# Designing an antibody Fv against ribosomal protein uL23

The target is uL23, a protein of the large ribosomal subunit, from Thiobacillus denitrificans. The site combines a helical patch around L10, L52 and F53, strand residues including P16 and F34, and loops carrying K54 and the stretch from G92 onward.

Target sequence: MGAISQERLLKVILAPVISEKSTRVADKLNQVVFRVLPDATKQEIGAAVASLFKVEVAGVQVLNVKGKVKRSGRVMGRRDSWKKAYVTLKPGQDIDFASGQ

Starting Fv: VH: QVQLVQSGGEVKKPGASVKVSCKASGYTFTRRPISWVRQAPGQGLEWMGWINPRRGRTNYEQKFQGRVTMTTDTSTGTAYMELRSLTSDDTAVYYCAREALHTGYGLFISLYDVWGQGTTVTVSS VL: DIQLTQSPDSLAVSLGERATINCKSSQSLYLAFLKKNLLAWYQQKPGQPPKLLIYWASTRASGVPDRFSGSGSGTDFTLTISSLQAEDVAVYYCQQAVFSPYTFGGGTKVDIK

Modelled complex:
Amino acid sequence: MGAISQERLLKVILAPVISEKSTRVADKLNQVVFRVLPDATKQEIGAAVASLFKVEVAGVQVLNVKGKVKRSGRVMGRRDSWKKAYVTLKPGQDIDFASGQ
Amino acid sequence: QVQLVQSGGEVKKPGASVKVSCKASGYTFTRRPISWVRQAPGQGLEWMGWINPRRGRTNYEQKFQGRVTMTTDTSTGTAYMELRSLTSDDTAVYYCAREALHTGYGLFISLYDVWGQGTTVTVSS
Amino acid sequence: DIQLTQSPDSLAVSLGERATINCKSSQSLYLAFLKKNLLAWYQQKPGQPPKLLIYWASTRASGVPDRFSGSGSGTDFTLTISSLQAEDVAVYYCQQAVFSPYTFGGGTKVDIK
Repeated sequence: MGAISQERLLKVILAPVISEKSTRVADKLNQVVFRVLPDATKQEIGAAVASLFKVEVAGVQVLNVKGKVKRSGRVMGRRDSWKKAYVTLKPGQDIDFASGQ
Repeated sequence: QVQLVQSGGEVKKPGASVKVSCKASGYTFTRRPISWVRQAPGQGLEWMGWINPRRGRTNYEQKFQGRVTMTTDTSTGTAYMELRSLTSDDTAVYYCAREALHTGYGLFISLYDVWGQGTTVTVSS
Repeated sequence: DIQLTQSPDSLAVSLGERATINCKSSQSLYLAFLKKNLLAWYQQKPGQPPKLLIYWASTRASGVPDRFSGSGSGTDFTLTISSLQAEDVAVYYCQQAVFSPYTFGGGTKVDIK
């Protein structure tokens, strides 16, 4: 494990990405999807998810999502860019965002 | 009414094992993890581990790894904690406690909204 | 492991007066994912299990009297009993819920002066 501070790990995971697409990815690839800090590394994301969600992580893939121009008609602007992380869990593990109910 | 009712107190010799039960009622047992927390006489609270009854997943504090086994029986809604190779340092009141649920994210938070009454385990020669 | 240091170890307060208990964490308890400080306060009376008083550092649990309040963020947290009652004689514990092991403070015993 890298020497990543526990305080940093509390900051890198910002929100889950819950959609029909991310649910399909979880079912097929044993992956969960998060919005993360733009400067977060794969190592930091993996460590944070493992620690915070009580799981073992097999791999992390990241994607930078460029913000799109807002077309509401009244205000023209650009949404901020953000980083998406696809976190693959080791076999037999999951994170139950929707089913933790 | 949500309750956790624990088995009665026990006296054990060093080297023995103890298995404490924790019967849950008033909620769906499989929807919440159970944590075990102990308290030595005159001392503070010490987290031992949790078990998620849905799949029997566990997480143990490092000092108990290898000596503790947490299990559940979902048909009776009962959690168990077995502690092996007892020493006098294991004399304590052992509590089971239900973890809170953050409904907005379906996330279990290791905050304890319901506690069992405690089970006193005394280890003496 | 996250260390929680409570102060004072014990406290004697006259009935109706204010009691203040501090909890300091060795690292931040703020979780960006939830936008909350994952700190709880428990009350434990003799012969009883702990009872949850405060969660998210400042939210009172159901049925907890208004005289109990929590404050603070990051590493420094406070439990305040605004007007101490006889039934408030107990040991109070802070607890972090961020990382395993989910550690407790050493406790603060509150007595009537």

Numbering runs sequentially along each chain and follows no antibody scheme. All structures here are predicted, and the effect of each substitution is computed from them rather than measured.

At the start, the light chain covers the target's hydrophobic patch with L31, F33, V98 and F99. The heavy chain meets target K54 with W50, E99 and S110, while its Y105 and L107 rest on target P16 and F53. Each design is compared with its parent, the best sequence up to that point.

## Heavy R to Y at position 57

Q: Going by the prediction, would we regret ordering R to Y at heavy position 57?

A: Not really; predicted binding is about unchanged. In CDR-H2, the arginine only grazes target K54 and V55. The tyrosine ring packs against both and against E56, and heavy N52 gains a hydrogen bond to the K54 backbone. Across the interface, however, light Q27 and S28 lose their contacts with target Q6 and E7. Gains and losses may cancel, and we keep the arginine.

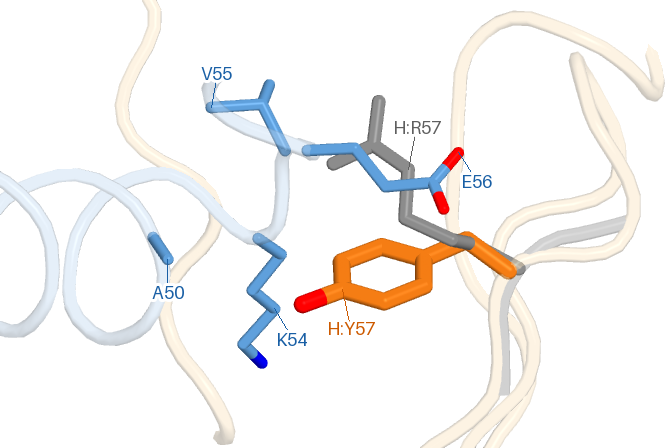
Heavy R to Y at position 57 near target K54, V55 and E56, with the old binder laid onto the new pose, the old side chain gray, the new one orange and target residues blue. Throughout, dashed lines are the polar contacts of just the one model drawn; the description keeps to bonds found in a majority of the models.

## Heavy R to S at position 55

Q: Would the design with R to S at heavy position 55 be expected to bind more weakly than the parent, or more strongly?

A: Probably neither; the two come out roughly equal. This CDR-H2 arginine forms a salt bridge with target D94, whereas the short serine makes no lasting contact. Light Q27 and S28 again let go of Q6 and E7, while the backbone of light S100 gains a hydrogen bond to Q6. The bridge seems dispensable, perhaps because water competes well for exposed charges. The parent stays.

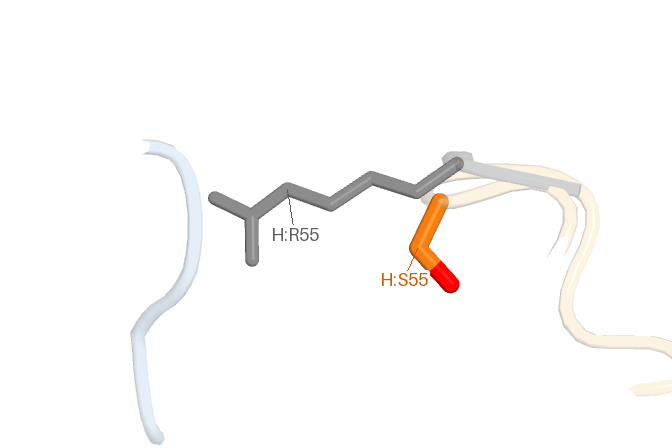
Heavy R to S at position 55, with the old binder laid onto the new pose and no target residue near enough to draw.

## Heavy E to N at position 99

Q: Would E to N at heavy position 99 tighten or loosen the predicted grip on the target?

A: Loosen it, by a large margin. The CDR-H3 glutamate forms a salt bridge with target K54. Asparagine is shorter and uncharged, and with it the complex cannot be placed with confidence, so we cannot describe new contacts. A reasonable inference is that K54, surrounded by binder side chains, needs an opposite charge within reach. We keep E99.

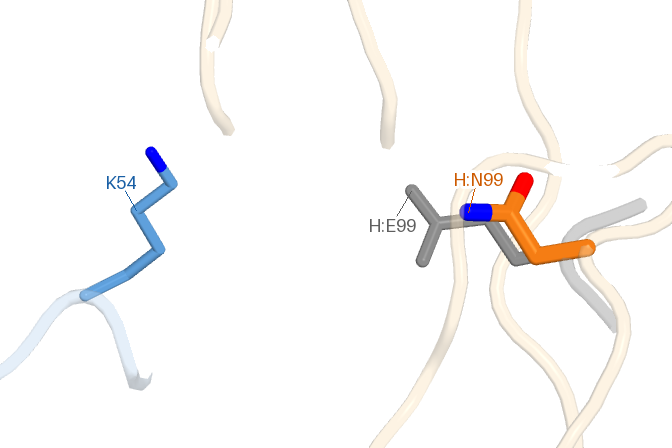
Heavy E to N at position 99, with target K54.

## Heavy P to F at position 33

Q: Does P to F at heavy position 33 make this a better binder in the model?

A: Yes, a far better one. The CDR-H1 proline has no consistent contact with the target, but phenylalanine reaches K54 and packs against it. Lysine carries its charge at the end of a hydrocarbon chain, which suits an aromatic neighbour. The ring probably helps enclose that chain alongside heavy W50. Light Q27 and S28 lose some packing on target Q6 and E7, yet this design becomes the parent.

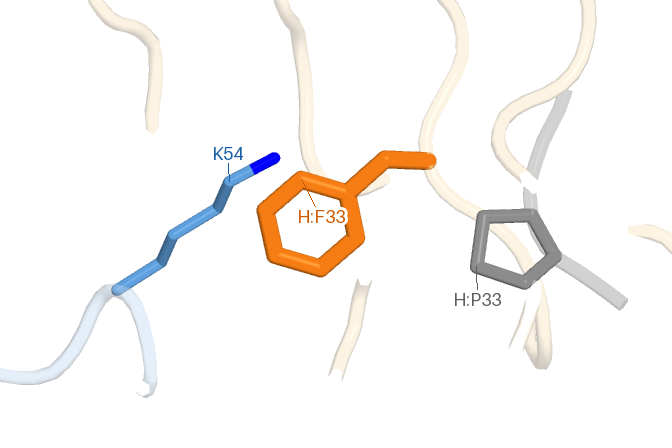
Heavy P to F at position 33, with target K54.

## Light L to M at position 31

Q: In the computational model, does L to M at light position 31 tighten or loosen the complex?

A: Neither; the modelled complex holds about as well. In CDR-L1, leucine and methionine both pack on target L10 and L52, suggesting that either hydrophobic side chain fills this spot. Elsewhere, heavy T103 gains a backbone hydrogen bond with target G100 and light F99 reaches L52, without evident benefit. The leucine remains.

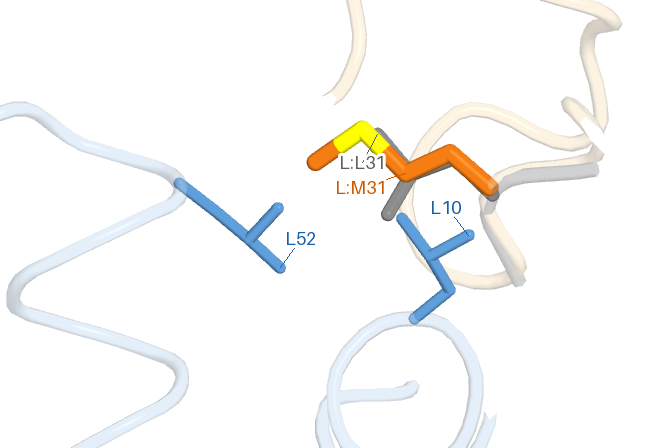
Light L to M at position 31, with target L10 and L52.

## Heavy G to S at position 106

Q: Is G to S at heavy position 106 a substitution the model would make us regret?

A: Not really; computed binding is much the same. This CDR-H3 glycine lightly brushes target F53, I95 and D96. Serine packs on D96 and hydrogen-bonds to its backbone. There is evidently room for a side chain, but the new bond may only repay the cost of displacing water. We do not carry the serine forward.

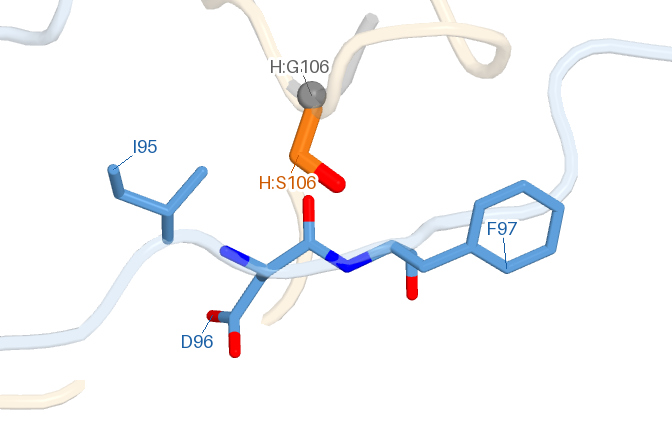
Heavy G to S at position 106, with target I95, D96 and F97.

## Heavy G to F at position 104

Q: With G to F at heavy position 104, is predicted binding weaker than the parent's, or stronger?

A: Most likely neither. The glycine, also in CDR-H3, makes no stable contact, and even phenylalanine only skims target F97, S99 and G100. Heavy R57 picks up packing on target E56. A large ring presumably contributes little unless it finds a surface to settle against. The parent is unchanged.

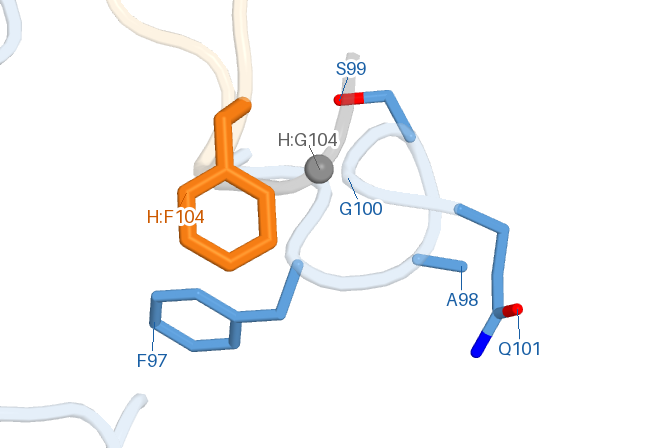
Heavy G to F at position 104, with target residues F97 through Q101.

## Heavy L to I at position 107

Q: Should we expect L to I at heavy position 107 to tighten or loosen the grip?

A: Neither, in all likelihood. Both isomers pack on target F53 from CDR-H3, so this contact appears to tolerate a shift in where the side chain branches. Heavy R57 gains packing on target E56, and the backbone of light S28 loses a hydrogen bond to E7. We stay with leucine.

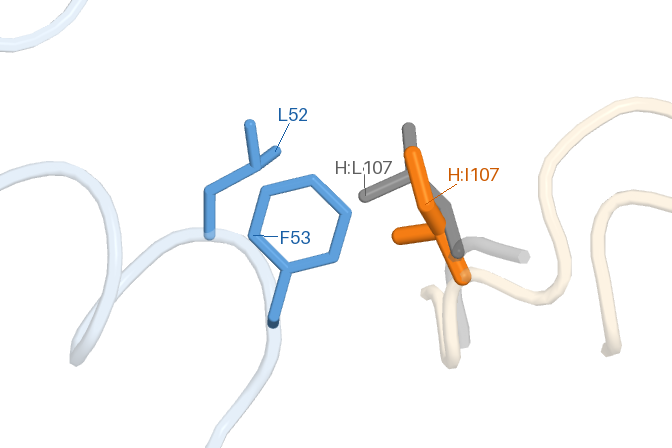
Heavy L to I at position 107, with target L52 and F53.

## Heavy G to N at position 106

Q: Does G to N at heavy position 106 give a better predicted binder?

A: Yes, it does. Where glycine has only glancing contacts, asparagine hydrogen-bonds to target S99. Heavy Y105 and light F33 also both begin packing on target F97. Since serine bonds to this loop without benefit, polarity alone is not the explanation. The longer amide may hold the loop so that F97 meets the binder's aromatic rings. This design is the new parent.

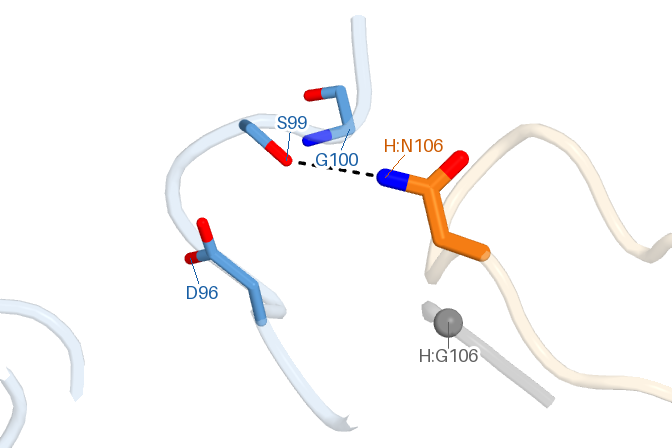
Heavy G to N at position 106, with target D96, S99 and G100.

## Heavy T to K at position 103

Q: Does the modelled complex tighten or loosen with T to K at heavy position 103?

A: Neither; it stays about the same. This CDR-H3 threonine just brushes G100 and Q101 at the end of the target chain. Lysine brushes only G100 and finds no partner for its charge, which suggests a peripheral position. Heavy R57 loses a hydrogen bond to target Q93 at no apparent cost. Threonine stays.

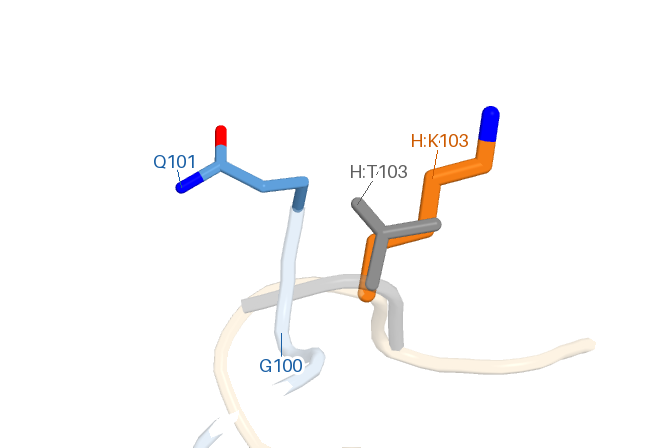
Heavy T to K at position 103, with target G100 and Q101.

## Heavy T to P at position 103

Q: Would the prediction give us cause to regret T to P at heavy position 103?

A: Not really; expected binding hardly moves. Proline gives up the threonine's faint contacts and restricts the backbone, which the loop seems to accept here. Heavy L107 and light F33 gain packing on target L52, while heavy R57 again loses its bond to Q93. We keep the parent.

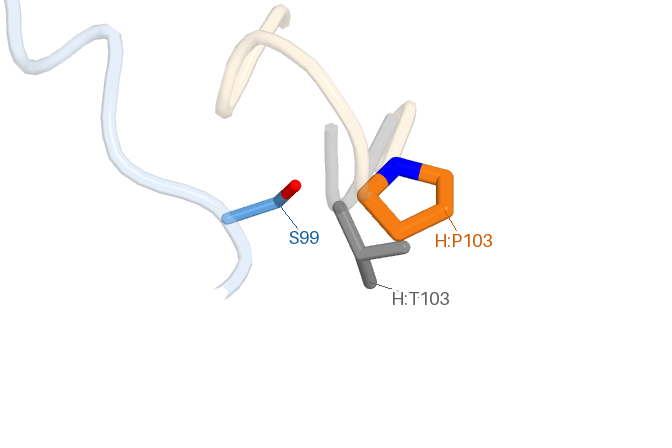
Heavy T to P at position 103, with target S99.

## Heavy N to P at position 106

Q: Would N to P at heavy position 106 bind more weakly than the parent in the model, or more strongly?

A: More weakly, most likely. Proline packs on target I95 and F97, but the asparagine's hydrogen bond to S99 is gone. Proline has neither a polar side chain nor a backbone NH, and it may also strain the loop. Its packing apparently cannot replace what the amide provides, so N106 stays.

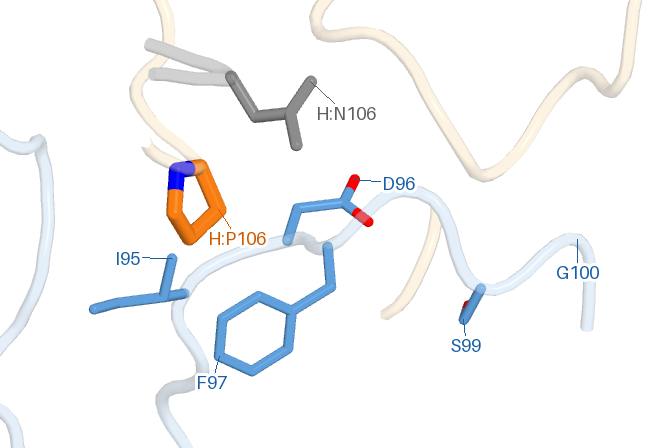
Heavy N to P at position 106, with target I95, D96, F97, S99 and G100.

## Light L to V at position 29

Q: Would L to V at light position 29 tighten or loosen the computed hold on the target?

A: Probably neither. Leucine and valine each make only slight contact with target L10 from CDR-L1, and the other contacts persist. Shortening a side chain that hardly meets the target presumably removes little. The leucine is retained.

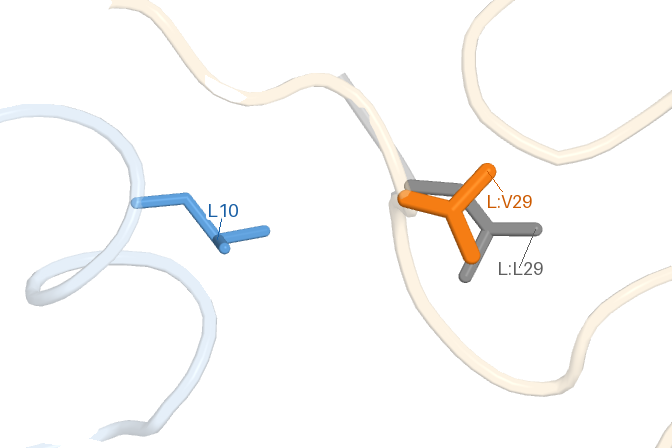
Light L to V at position 29, with target L10.

## Heavy W to M at position 50

Q: Is the Fv predicted to be a better binder with W to M at heavy position 50?

A: No, a worse one. Methionine still packs on target K54 from CDR-H2, but a flexible chain probably shields the lysine less well than the broad indole ring. Heavy R57 trades its hydrogen bond to target Q93 for a salt bridge with E56, heavy R55 packs on Q93, and light F33 loses target F97. That last loss may contribute too. We keep the tryptophan.

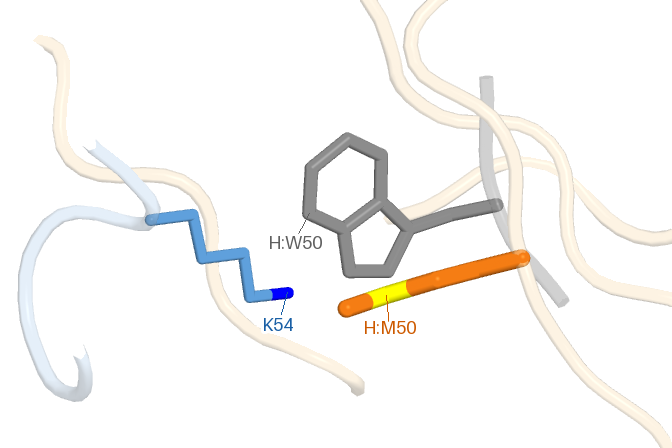
Heavy W to M at position 50, with target K54.

## Light A to V at position 32

Q: In the model, does A to V at light position 32 tighten or loosen the complex?

A: It tightens the complex. The CDR-L1 alanine forms a backbone-to-backbone hydrogen bond with target L10 and packs on K11. Valine preserves both and adds packing on L10. Its extra methyl groups likely fill space beside a residue whose backbone is already anchored. This design becomes the parent.

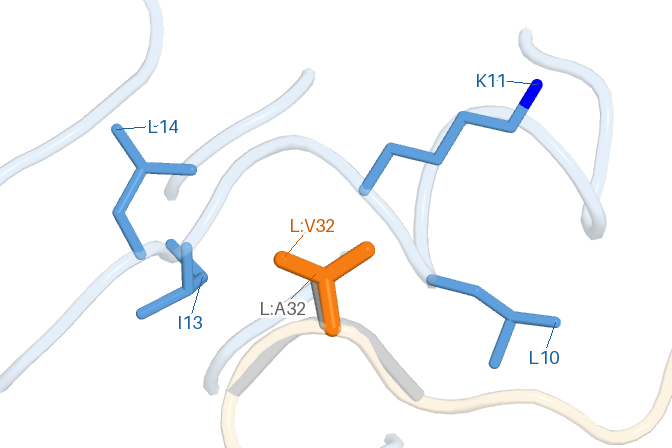
Light A to V at position 32, with target L10, K11, I13 and L14.

## Heavy T to K at position 103, alongside light V32

Q: On this parent, would we expect to regret ordering T to K at heavy position 103?

A: Not really; predicted binding is again about level. Threonine now grazes only target G100, and lysine makes no sustained contact. Heavy N106 loses a hydrogen bond that it makes to the target D96 backbone in the parent, with no clear penalty. Position 103 still looks peripheral, and we keep threonine.

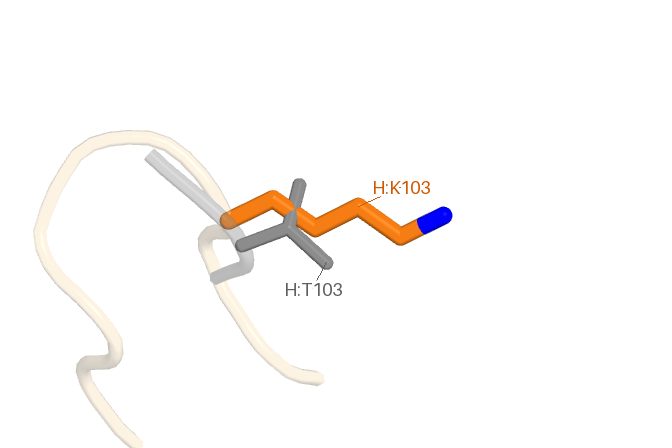
Heavy T to K at position 103, with no target residue near enough to draw.

## The resulting design

The best design carries heavy P to F at position 33, heavy G to N at position 106 and light A to V at position 32. It is predicted to bind far better than the starting Fv, and its interface is modelled with confidence.

Final Fv: VH: QVQLVQSGGEVKKPGASVKVSCKASGYTFTRRFISWVRQAPGQGLEWMGWINPRRGRTNYEQKFQGRVTMTTDTSTGTAYMELRSLTSDDTAVYYCAREALHTGYNLFISLYDVWGQGTTVTVSS VL: DIQLTQSPDSLAVSLGERATINCKSSQSLYLVFLKKNLLAWYQQKPGQPPKLLIYWASTRASGVPDRFSGSGSGTDFTLTISSLQAEDVAVYYCQQAVFSPYTFGGGTKVDIK

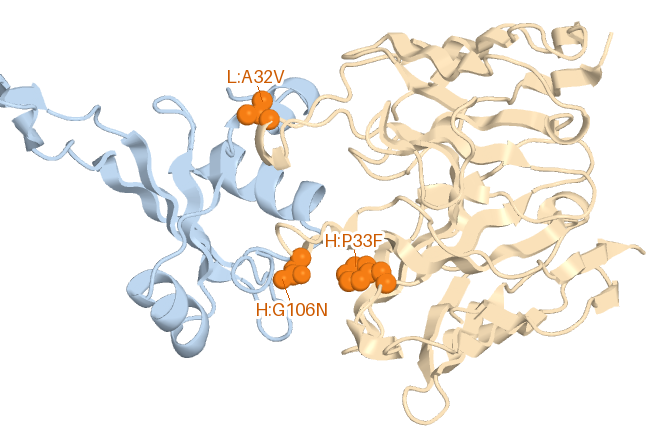
The whole final complex, with the target pale blue, the binder pale orange and the side chains that differ from the start as orange spheres.

## What this target wants from a binder

Above all, the predictions favor enclosing target K54, with an acid at heavy 99 and aromatic rings at heavy 33 and 50. Heavy S110 adds a hydrogen bond to the same lysine.

On the patch around target L10, L52 and F53, they favor hydrophobic side chains: valine over alanine at light 32, leucine or methionine at light 31, and leucine or isoleucine at heavy 107. Light F33, V98 and F99 also cover this surface, although no substitution tests them. Along the target's C-terminal loop, they favor asparagine at heavy 106, which bonds to S99 and the D96 backbone while heavy Y105 and light F33 pack on F97.

The predictions argue against neutralizing heavy E99, replacing the ring of heavy W50 with a flexible chain, or putting proline at heavy 106. The substitutions tried at heavy 55, 57, 103 and 104 and at light 29 make little difference, so an added contact at the rim is not in itself a reason to expect tighter binding.